# Mutational analysis of a nanobody designed against a STAS domain

The target is a STAS domain-containing protein from the FCB group of bacteria, and its sequence may cover only one domain: MVRINTLNRCGRTVTLELMGYINKTEFDILYDCLQSHVEEGVKEVCIVANEVRSISPLLERDAIRLGQLGLTLRFQQLPSSIQRSLEIWGLEEWIDDE

The starting binder is a 125-residue nanobody (VHH): EVQLVESGGGLVQPGGSLRLSCAASGVTSSHNIMGWFRQAPGKGREFVATHYSSEEVTRTNYADSVKGRFTISRDNAGNSVYLQMNSLRAEDTAVYYCLFLDLGSGSNNYHYVYWGQGTQVTVSS

A model of the two together, with the target as the first chain:
């Protein structure tokens, strides 16, 4: 089960909370959510991810597709194991450790 | 709490048509996505089509496998979504699930992604 909660929208920046287990189905929901924000003129999305339980290792190519949306993506509070997955996938520029 | 009621599934021959309906109740935001995913036996849920709605913008999105054959639409009130499925093929056989995703601002409420119970579509000669 996945949960996506919009915490804030200010101008062209949206802050989302992402929770749960992220397999292909959950990724596709997130992708469509992000694409819908692009259609509203959003340019930056900050994803608070401290409650993400796991991300499927099969999602590397899917995660790279997020970079094609034309958004600046920042993931905050990533669990260590998931942060390592992004690093292995070459997506460390999305990690926002402050 | 959002509840989704699906209807319209059934058995149809290849080349036939079906129209799926999903009525949402308990909706508190006009800024949302409604849509359809499907699950064939032994597979995960697969994206089919979505209808994004906000105060000023609507958008539809389709999986490549259904473009030109399926059309998603929403009633004027925005609480019901429909999937017109034409030129059905055997590979369209699946349980079709309605989805509601709330894009509204700020809530401590847990479940902003809601699923229906599913409706079976079987395409067989």
């Amino acid at each position: 089960m996945v949960r996506i909660n919009t915490l804030n929208r200010c101008g062209r920046t949206v802050t989302l909370e992402l929770m749960g287990y992220i397999n292909k189905t959950e990724f596709d929901i997130l992708y469509d959510c992000l694409q819908s924000h692009v259609e509203e003129g959003v340019k930056e999305v900050c994803i608070v991810a401290n409650e993400v339980r796991s991300i499927s290792p099969l999602l590397e190519r899917d995660a790279i597709r997020l970079g094609q949306l034309g958004l600046t993506l920042r993931f905050q509070q990533l669990p260590s194991s998931i942060q390592r997955s992004l690093e292995i996938w070459g997506l460390e520029e999305w990690i926002d450790d402050e | 709490e959002v509840q989704l009621v699906e209807s319209g599934g059934g058995l149809v021959q290849p080349g036939g048509s079906l129209r799926l309906s999903c009525a949402a109740s308990g909706v508190t935001s006009s800024h949302n996505i409604m849509g359809w995913f499907r699950q064939a036996p032994g597979k995960g849920r697969e994206f089919v089509a979505t209808h994004y709605s906000s105060e000023e913008v609507t958008r539809t999105n389709y999986a490549d496998s259904v473009k030109g054959r399926f059309t998603i639409s929403r009633d004027n009130a925005g609480n019901s979504v429909y999937l017109q499925m034409n030129s059905l093929r055997a590979e369209d056989t699946a349980v079709y699930y309605c989805l509601f995703l709330d894009l509204g601002s700020g809530s401590n409420n847990y479940h902003y992604v809601y699923w229906g119970q599913g409706t079976q579509v079987t395409v067989s000669s």

The site centers on a helical face of the target. Binder F37, L99 and W115 cover target I29, while binder T50, R59 and N61 make polar contacts with target D32. Further along, binder Y52 and S54 hydrogen-bond to target E40. Part of CDR3, the binder's third complementarity-determining region, lies near the target's N-terminal strand.

All structures and outcomes described here come from computational prediction, not from experiment. Residues are numbered sequentially along each chain, not by an antibody scheme. Every mutation is in the binder, and each variant is built from and compared with the reference, the best design up to that point.

## 1. S54D

Under S54D, the interface is predicted to become weaker. In the reference, this CDR2 serine hydrogen-bonds to target E40. Aspartate would replace a hydrogen-bond donor with a negative charge beside that carboxylate. Repulsion is plausible, but the variant has no reliable pose in which to check it.

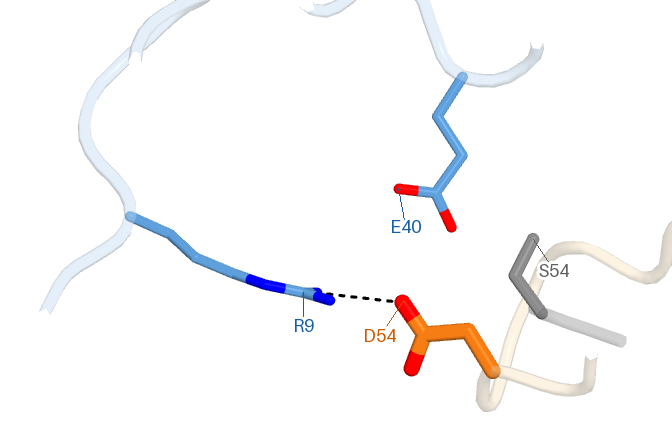
S54D with target R9 and E40, showing the old side chain in gray, the new one in orange and target residues in blue. Throughout, dashed lines are the polar contacts of just the one model drawn; only those that persist from model to model count as bonds in the text.

## 2. R59I

Binding is modelled for R59I, and the mutation hurts it. Binder R59, in CDR2, forms a salt bridge with target D32, hydrogen-bonds to S36 and lies against Q35, S36 and E39. The variant cannot be placed with confidence, probably because isoleucine offers neither the charge nor the reach that this polar surface calls for.

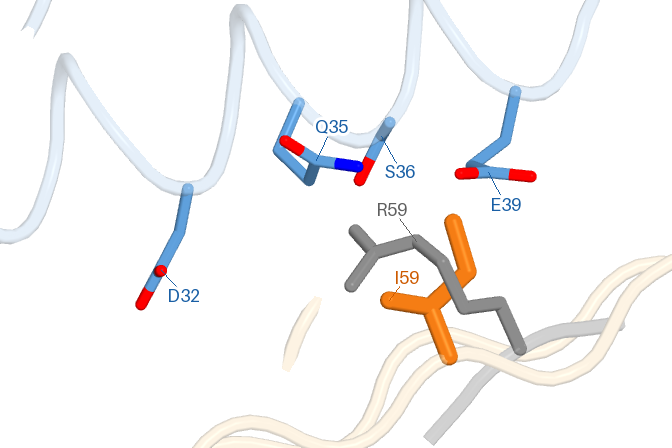
R59I with target D32, Q35, S36 and E39.

## 3. R59S/G106L

The R59S/G106L variant seems, by prediction, to bind less strongly than the reference. Serine is too short to reproduce the arginine's contacts from target D32 to E39, and leucine adds bulk where CDR3 glycine only grazes target T6 and L7. No dependable pose emerges. Given R59I, losing the arginine is a plausible cause, although the two mutations are not separated.

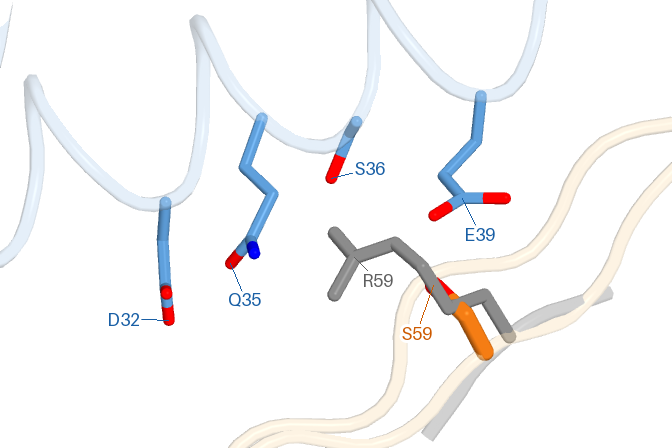
R59S with target D32, Q35, S36 and E39.

## 4. Y52D

Against the target, Y52D is predicted to perform worse than the reference. The CDR2 tyrosine rests on target S36 and E40 and hydrogen-bonds to the latter. The variant's placement is uncertain, but aspartate presumably gives up the ring's packing while bringing another acid toward an acidic surface.

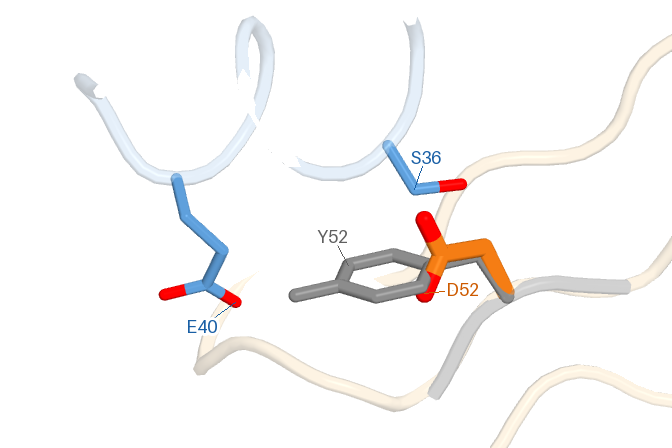
Y52D laid onto the reference pose, with target S36 and E40.

## 5. H111M

In the H111M variant, predicted recognition of the target is poorer. Binder H111, in CDR3, makes only marginal contact with target R3, and the methionine variant has no well-defined binding mode. So slight an original contact does not explain the loss.

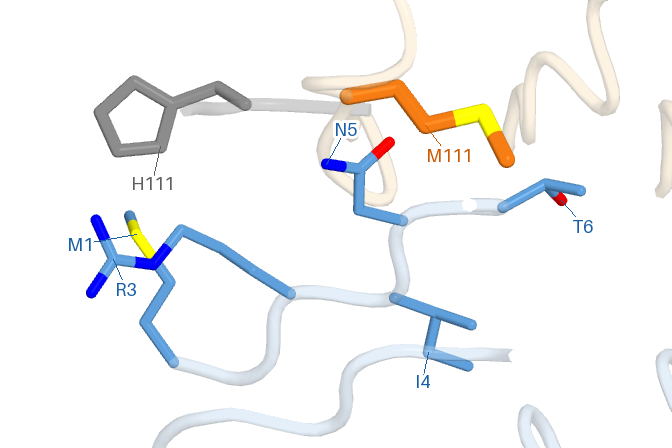
H111M laid onto the reference pose, with target M1, R3, I4, N5 and T6.

## 6. S54N

Under S54N, the interface is expected to weaken. Asparagine is neutral and could in principle replace the serine's hydrogen bond to target E40, yet no reliable pose results. Charge alone therefore cannot account for both S54 variants, and the position may prefer a small hydroxyl side chain. The starting design remains the reference.

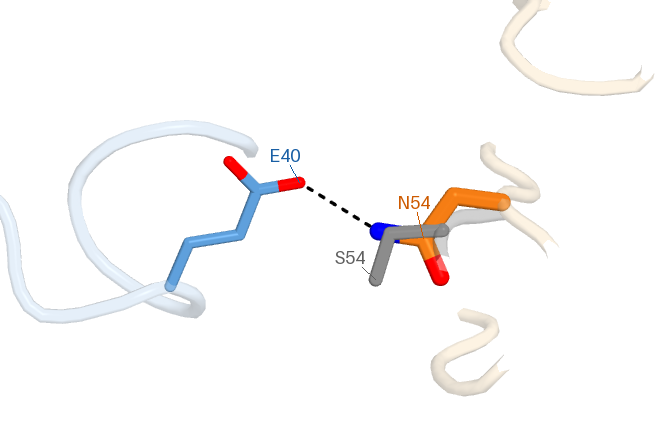
S54N with target E40.

## 7. Y112N

Binding is modelled for Y112N, and the mutation helps it greatly. The CDR3 tyrosine only brushes target I4 and N5, whereas asparagine packs against I4 and hydrogen-bonds to its backbone. A compact amide appears well suited to the exposed main chain of this strand. The gain comes despite a lost hydrogen bond between binder R59 and target S36, and the variant becomes the reference.

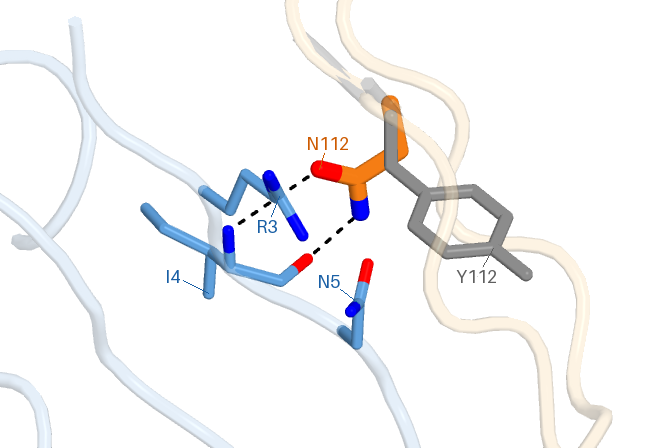
Y112N with target R3, I4 and N5.

## 8. L101V/H111N

The L101V/H111N variant is predicted to bind more strongly than the reference. Neither CDR3 side chain gains direct contact: valine largely withdraws from target I29 and C33, against which leucine packs, and asparagine only skims target R3, much as histidine does.

Elsewhere, the backbone of binder L103 gains a hydrogen bond to target T6, binder I33 meets target C33, and binder R59 recovers its bond to target S36. The smaller residues may let the loop settle differently, but neither can be credited alone. Both are carried forward.

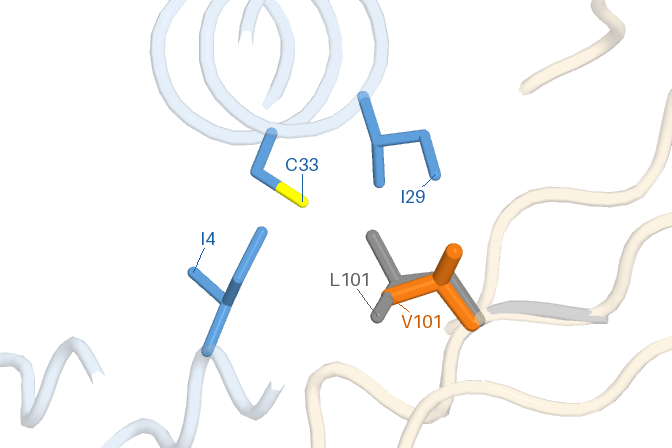
L101V with target I4, I29 and C33.

## 9. N112Y

Against the target, the N112Y reversion performs far worse than the reference in the prediction. Tyrosine still packs against target I4 and N5 but lacks the hydrogen bond to the I4 backbone. Binder L103 and G106 also lose their backbone bonds to target T6. Binder V113 shifts from target V2 to I4, and a new bond from binder N111 to target R3 does not compensate. N112 thus appears to anchor the loop along the strand, and it is retained.

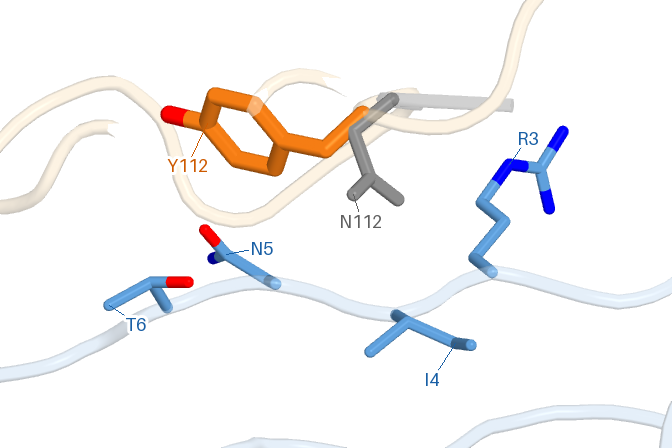
N112Y with target R3, I4, N5 and T6.

## 10. T50I/N108A

In the T50I/N108A variant, computed recognition of the target is much poorer. Binder T50, in CDR2, packs against and hydrogen-bonds to target D32, whereas N108, in CDR3, has no persistent target contact. The variant yields no trustworthy pose. Replacing a hydroxyl with hydrocarbon beside a carboxylate is probably costly, although an effect of N108A on the loop cannot be excluded.

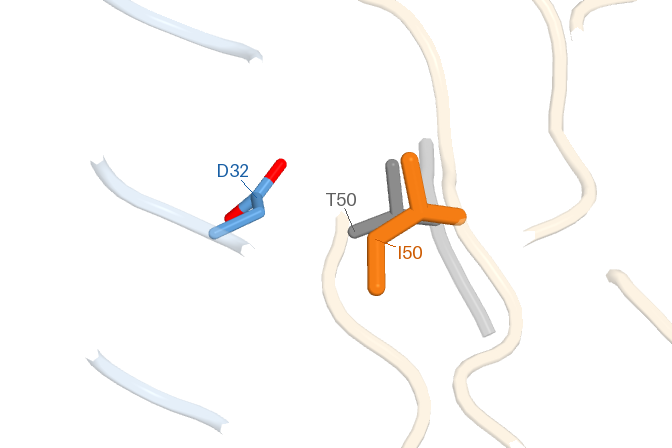
T50I with target D32.

## 11. S105P

Under S105P, the interface is predicted to become stronger. Serine and proline alike make only glancing contact with target T6 from this CDR3 position. However, hydrogen bonds appear from the binder N109 backbone to target E17 and from binder N111 to target R3. Proline restricts backbone rotation and may favor a loop shape that presents these groups. This variant is the new reference.

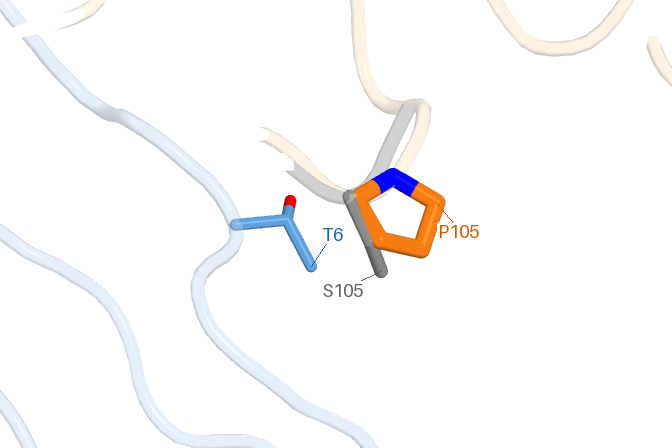
S105P with target T6.

## 12. L99I

Binding is computed for L99I, which impairs it. Both isomers pack against target I29 from the base of CDR3. Further along the loop, binder P105 gains packing with target T6, but binder S107 and Y110 lose their contacts with target N5, and binder N109 loses its bond to target E17. Branching closer to the backbone may shift the loop even though the local contact survives.

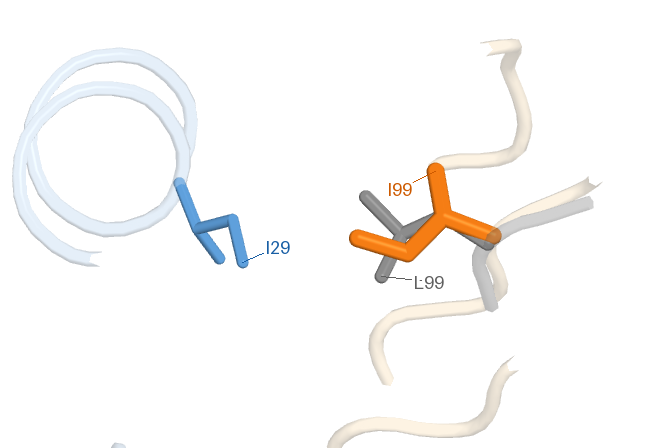
L99I with target I29.

## 13. R59Q

It seems from the prediction that R59Q binds far less strongly than the reference. Binder R59 now forms salt bridges with target D32 and E39, along with hydrogen bonds to S36 and the D32 backbone. Glutamine is polar but shorter and uncharged, and the variant cannot be positioned reliably. Together with the isoleucine and serine variants, this suggests a need for arginine's charge and length.

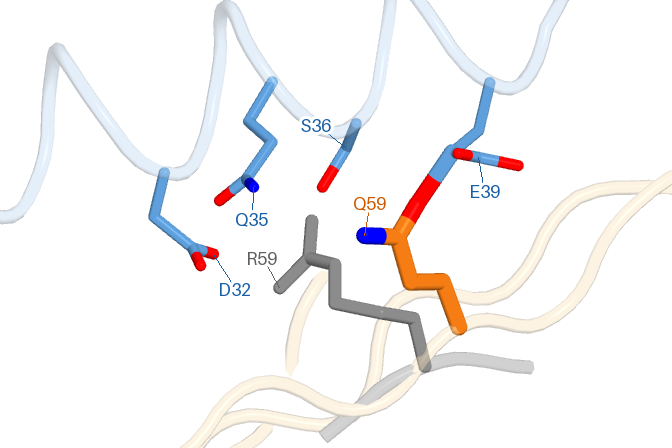
R59Q with target D32, Q35, S36 and E39.

## 14. N112S

Against the target, N112S is expected to perform worse than the reference. Serine keeps the hydrogen bond to the target I4 backbone and adds one to N5, but no longer packs against I4. Binder V113 gains contact with target I29, while binder S107, N109 and Y110 lose their contacts with target N5 or E17. The backbone bond alone seems insufficient, and asparagine's extra length may set the spacing for the neighboring loop.

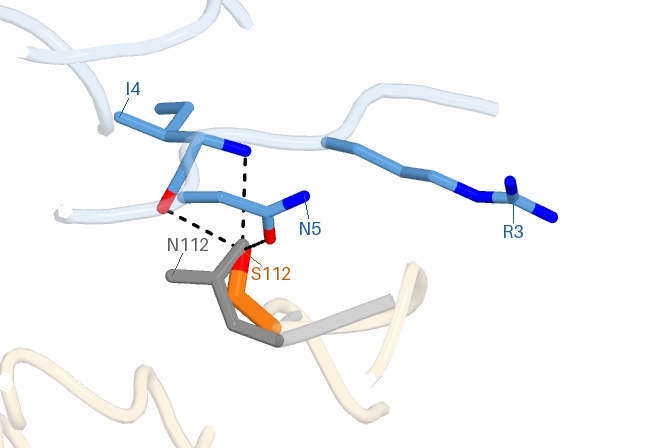
N112S with target R3, I4 and N5.

## 15. L103T/P105H

In the L103T/P105H variant, modelled recognition of the target is poorer. Binder L103 packs against target C33 and bonds through its backbone to target T6, whereas threonine retains only faint contacts. Histidine at 105 packs against target T6 more than proline does.

The binder N109 backbone exchanges target E17 for R3, and bonds from binder S107 to target N5 and from binder R59 to target S36 disappear. Reduced hydrophobic packing, a looser CDR3 or both could be responsible.

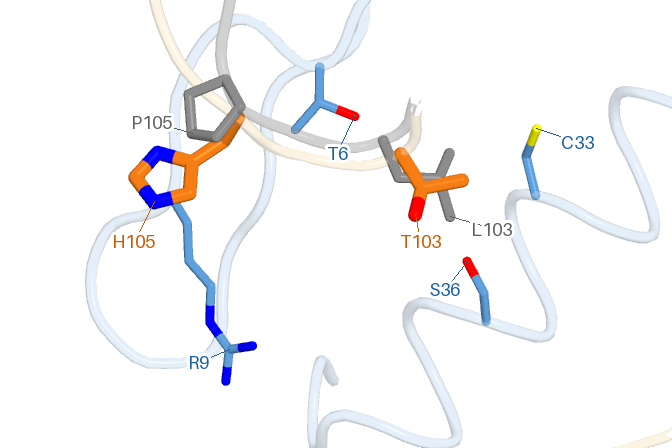
L103T/P105H with target T6, R9, C33 and S36.

## 16. L99D/G106R

Under L99D/G106R, the interface is predicted to become much weaker. In the reference, binder L99 packs against target I29, and binder G106 shares a main-chain hydrogen bond with target T6. No credible pose is obtained for the variant. Burying aspartate against a hydrophobic side chain is a likely penalty, but the arginine may also contribute.

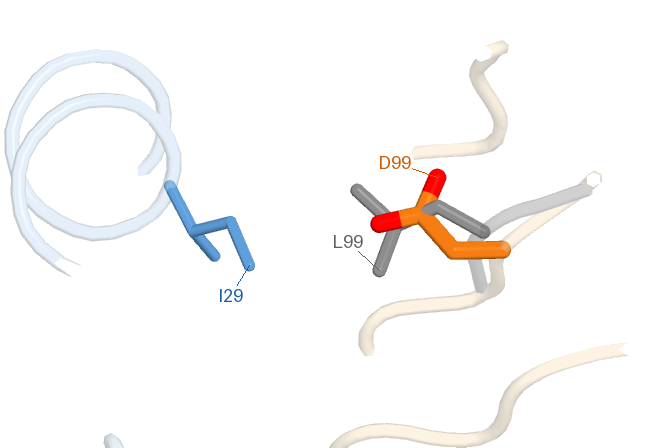
L99D laid onto the reference pose, with target I29.

## 17. V101L

Binding is modelled for the V101L reversion, which neither helps nor hurts it. Leucine restores packing against target I29 and C33, while binder I33 loses contact with target C33 and binder R59 loses its bond to target S36. These changes may offset each other. The result hints that H111N matters more in variant 8, although the background now includes P105. The reference keeps valine.

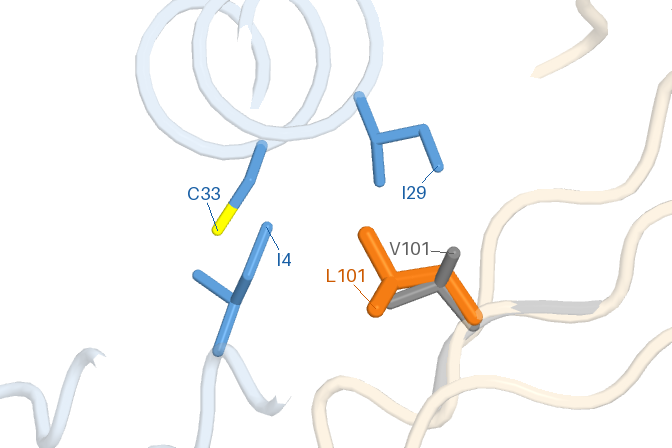
V101L with target I4, I29 and C33.

## 18. G106K

The G106K variant is predicted to bind about as strongly as the reference. Lysine preserves the glycine's main-chain hydrogen bond with target T6. That bond uses no side-chain atoms, which probably explains why a much larger residue is tolerated. The mutation is not carried forward.

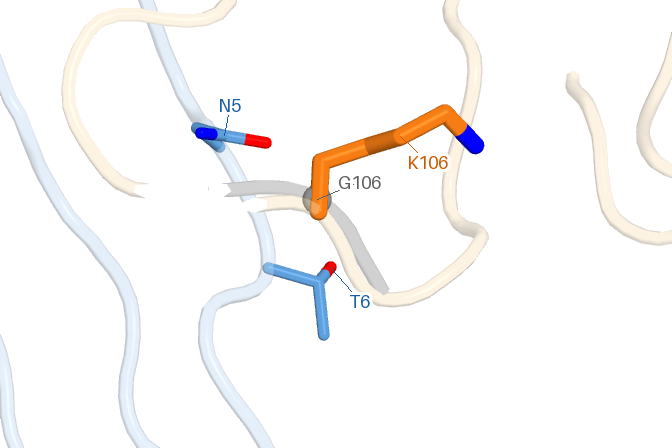
G106K with target N5 and T6.

## Final design and target preferences

The best design is variant 11, which carries L101V/S105P/H111N/Y112N. Its interface is confidently modelled, and it is predicted to bind far better than the starting nanobody.

Final sequence: EVQLVESGGGLVQPGGSLRLSCAASGVTSSHNIMGWFRQAPGKGREFVATHYSSEEVTRTNYADSVKGRFTISRDNAGNSVYLQMNSLRAEDTAVYYCLFVDLGPGSNNYNNVYWGQGTQVTVSS

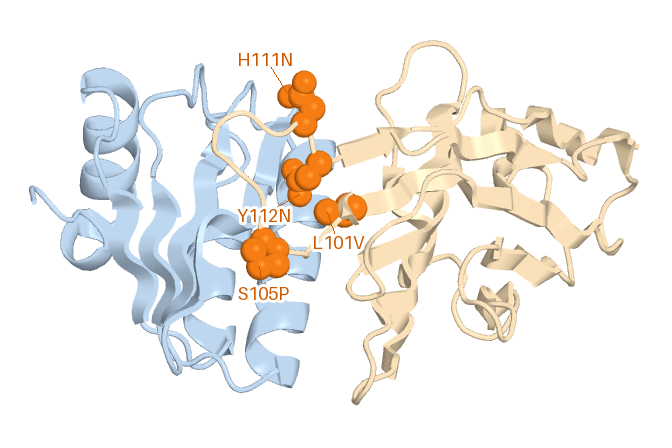
The final complex, with the target in pale blue, the binder in pale orange and side chains that differ from the start as orange spheres.

The predictions favor a binder that engages both the target's helical face and its N-terminal strand. On the acidic part of the helix, they favor arginine at binder position 59 to bridge target D32 and E39. Binder T50 and N61 supply further hydrogen bonds to target D32, and the hydroxyls of binder Y52 and S54 suit target E40. Around target I29, the modelled interface is hydrophobic, with aromatic binder residues at 37 and 115, neither varied here, and leucine preferred over isoleucine at 99.

Along the strand, the clearest preference is asparagine at binder position 112, which reaches the target I4 backbone while packing against that residue. Proline at binder 105 appears to help by shaping CDR3, whose backbone bonds to target N5, T6 and E17. Binder L103 and N111 also contact the target, although their individual contributions are not isolated. Binder position 101 accepts valine or leucine, and 106 accepts glycine or lysine.

The predictions disfavor removing binder R59, placing acids near target E40, enlarging binder S54 to asparagine, and using tyrosine or serine at binder 112 or methionine at 111. The paired mutations also caution, less directly, against a nonpolar residue at binder 50 or a charge at 99. Even conservative CDR3 mutations are best judged across the whole loop, since they can keep their own contact while disturbing those of their neighbors.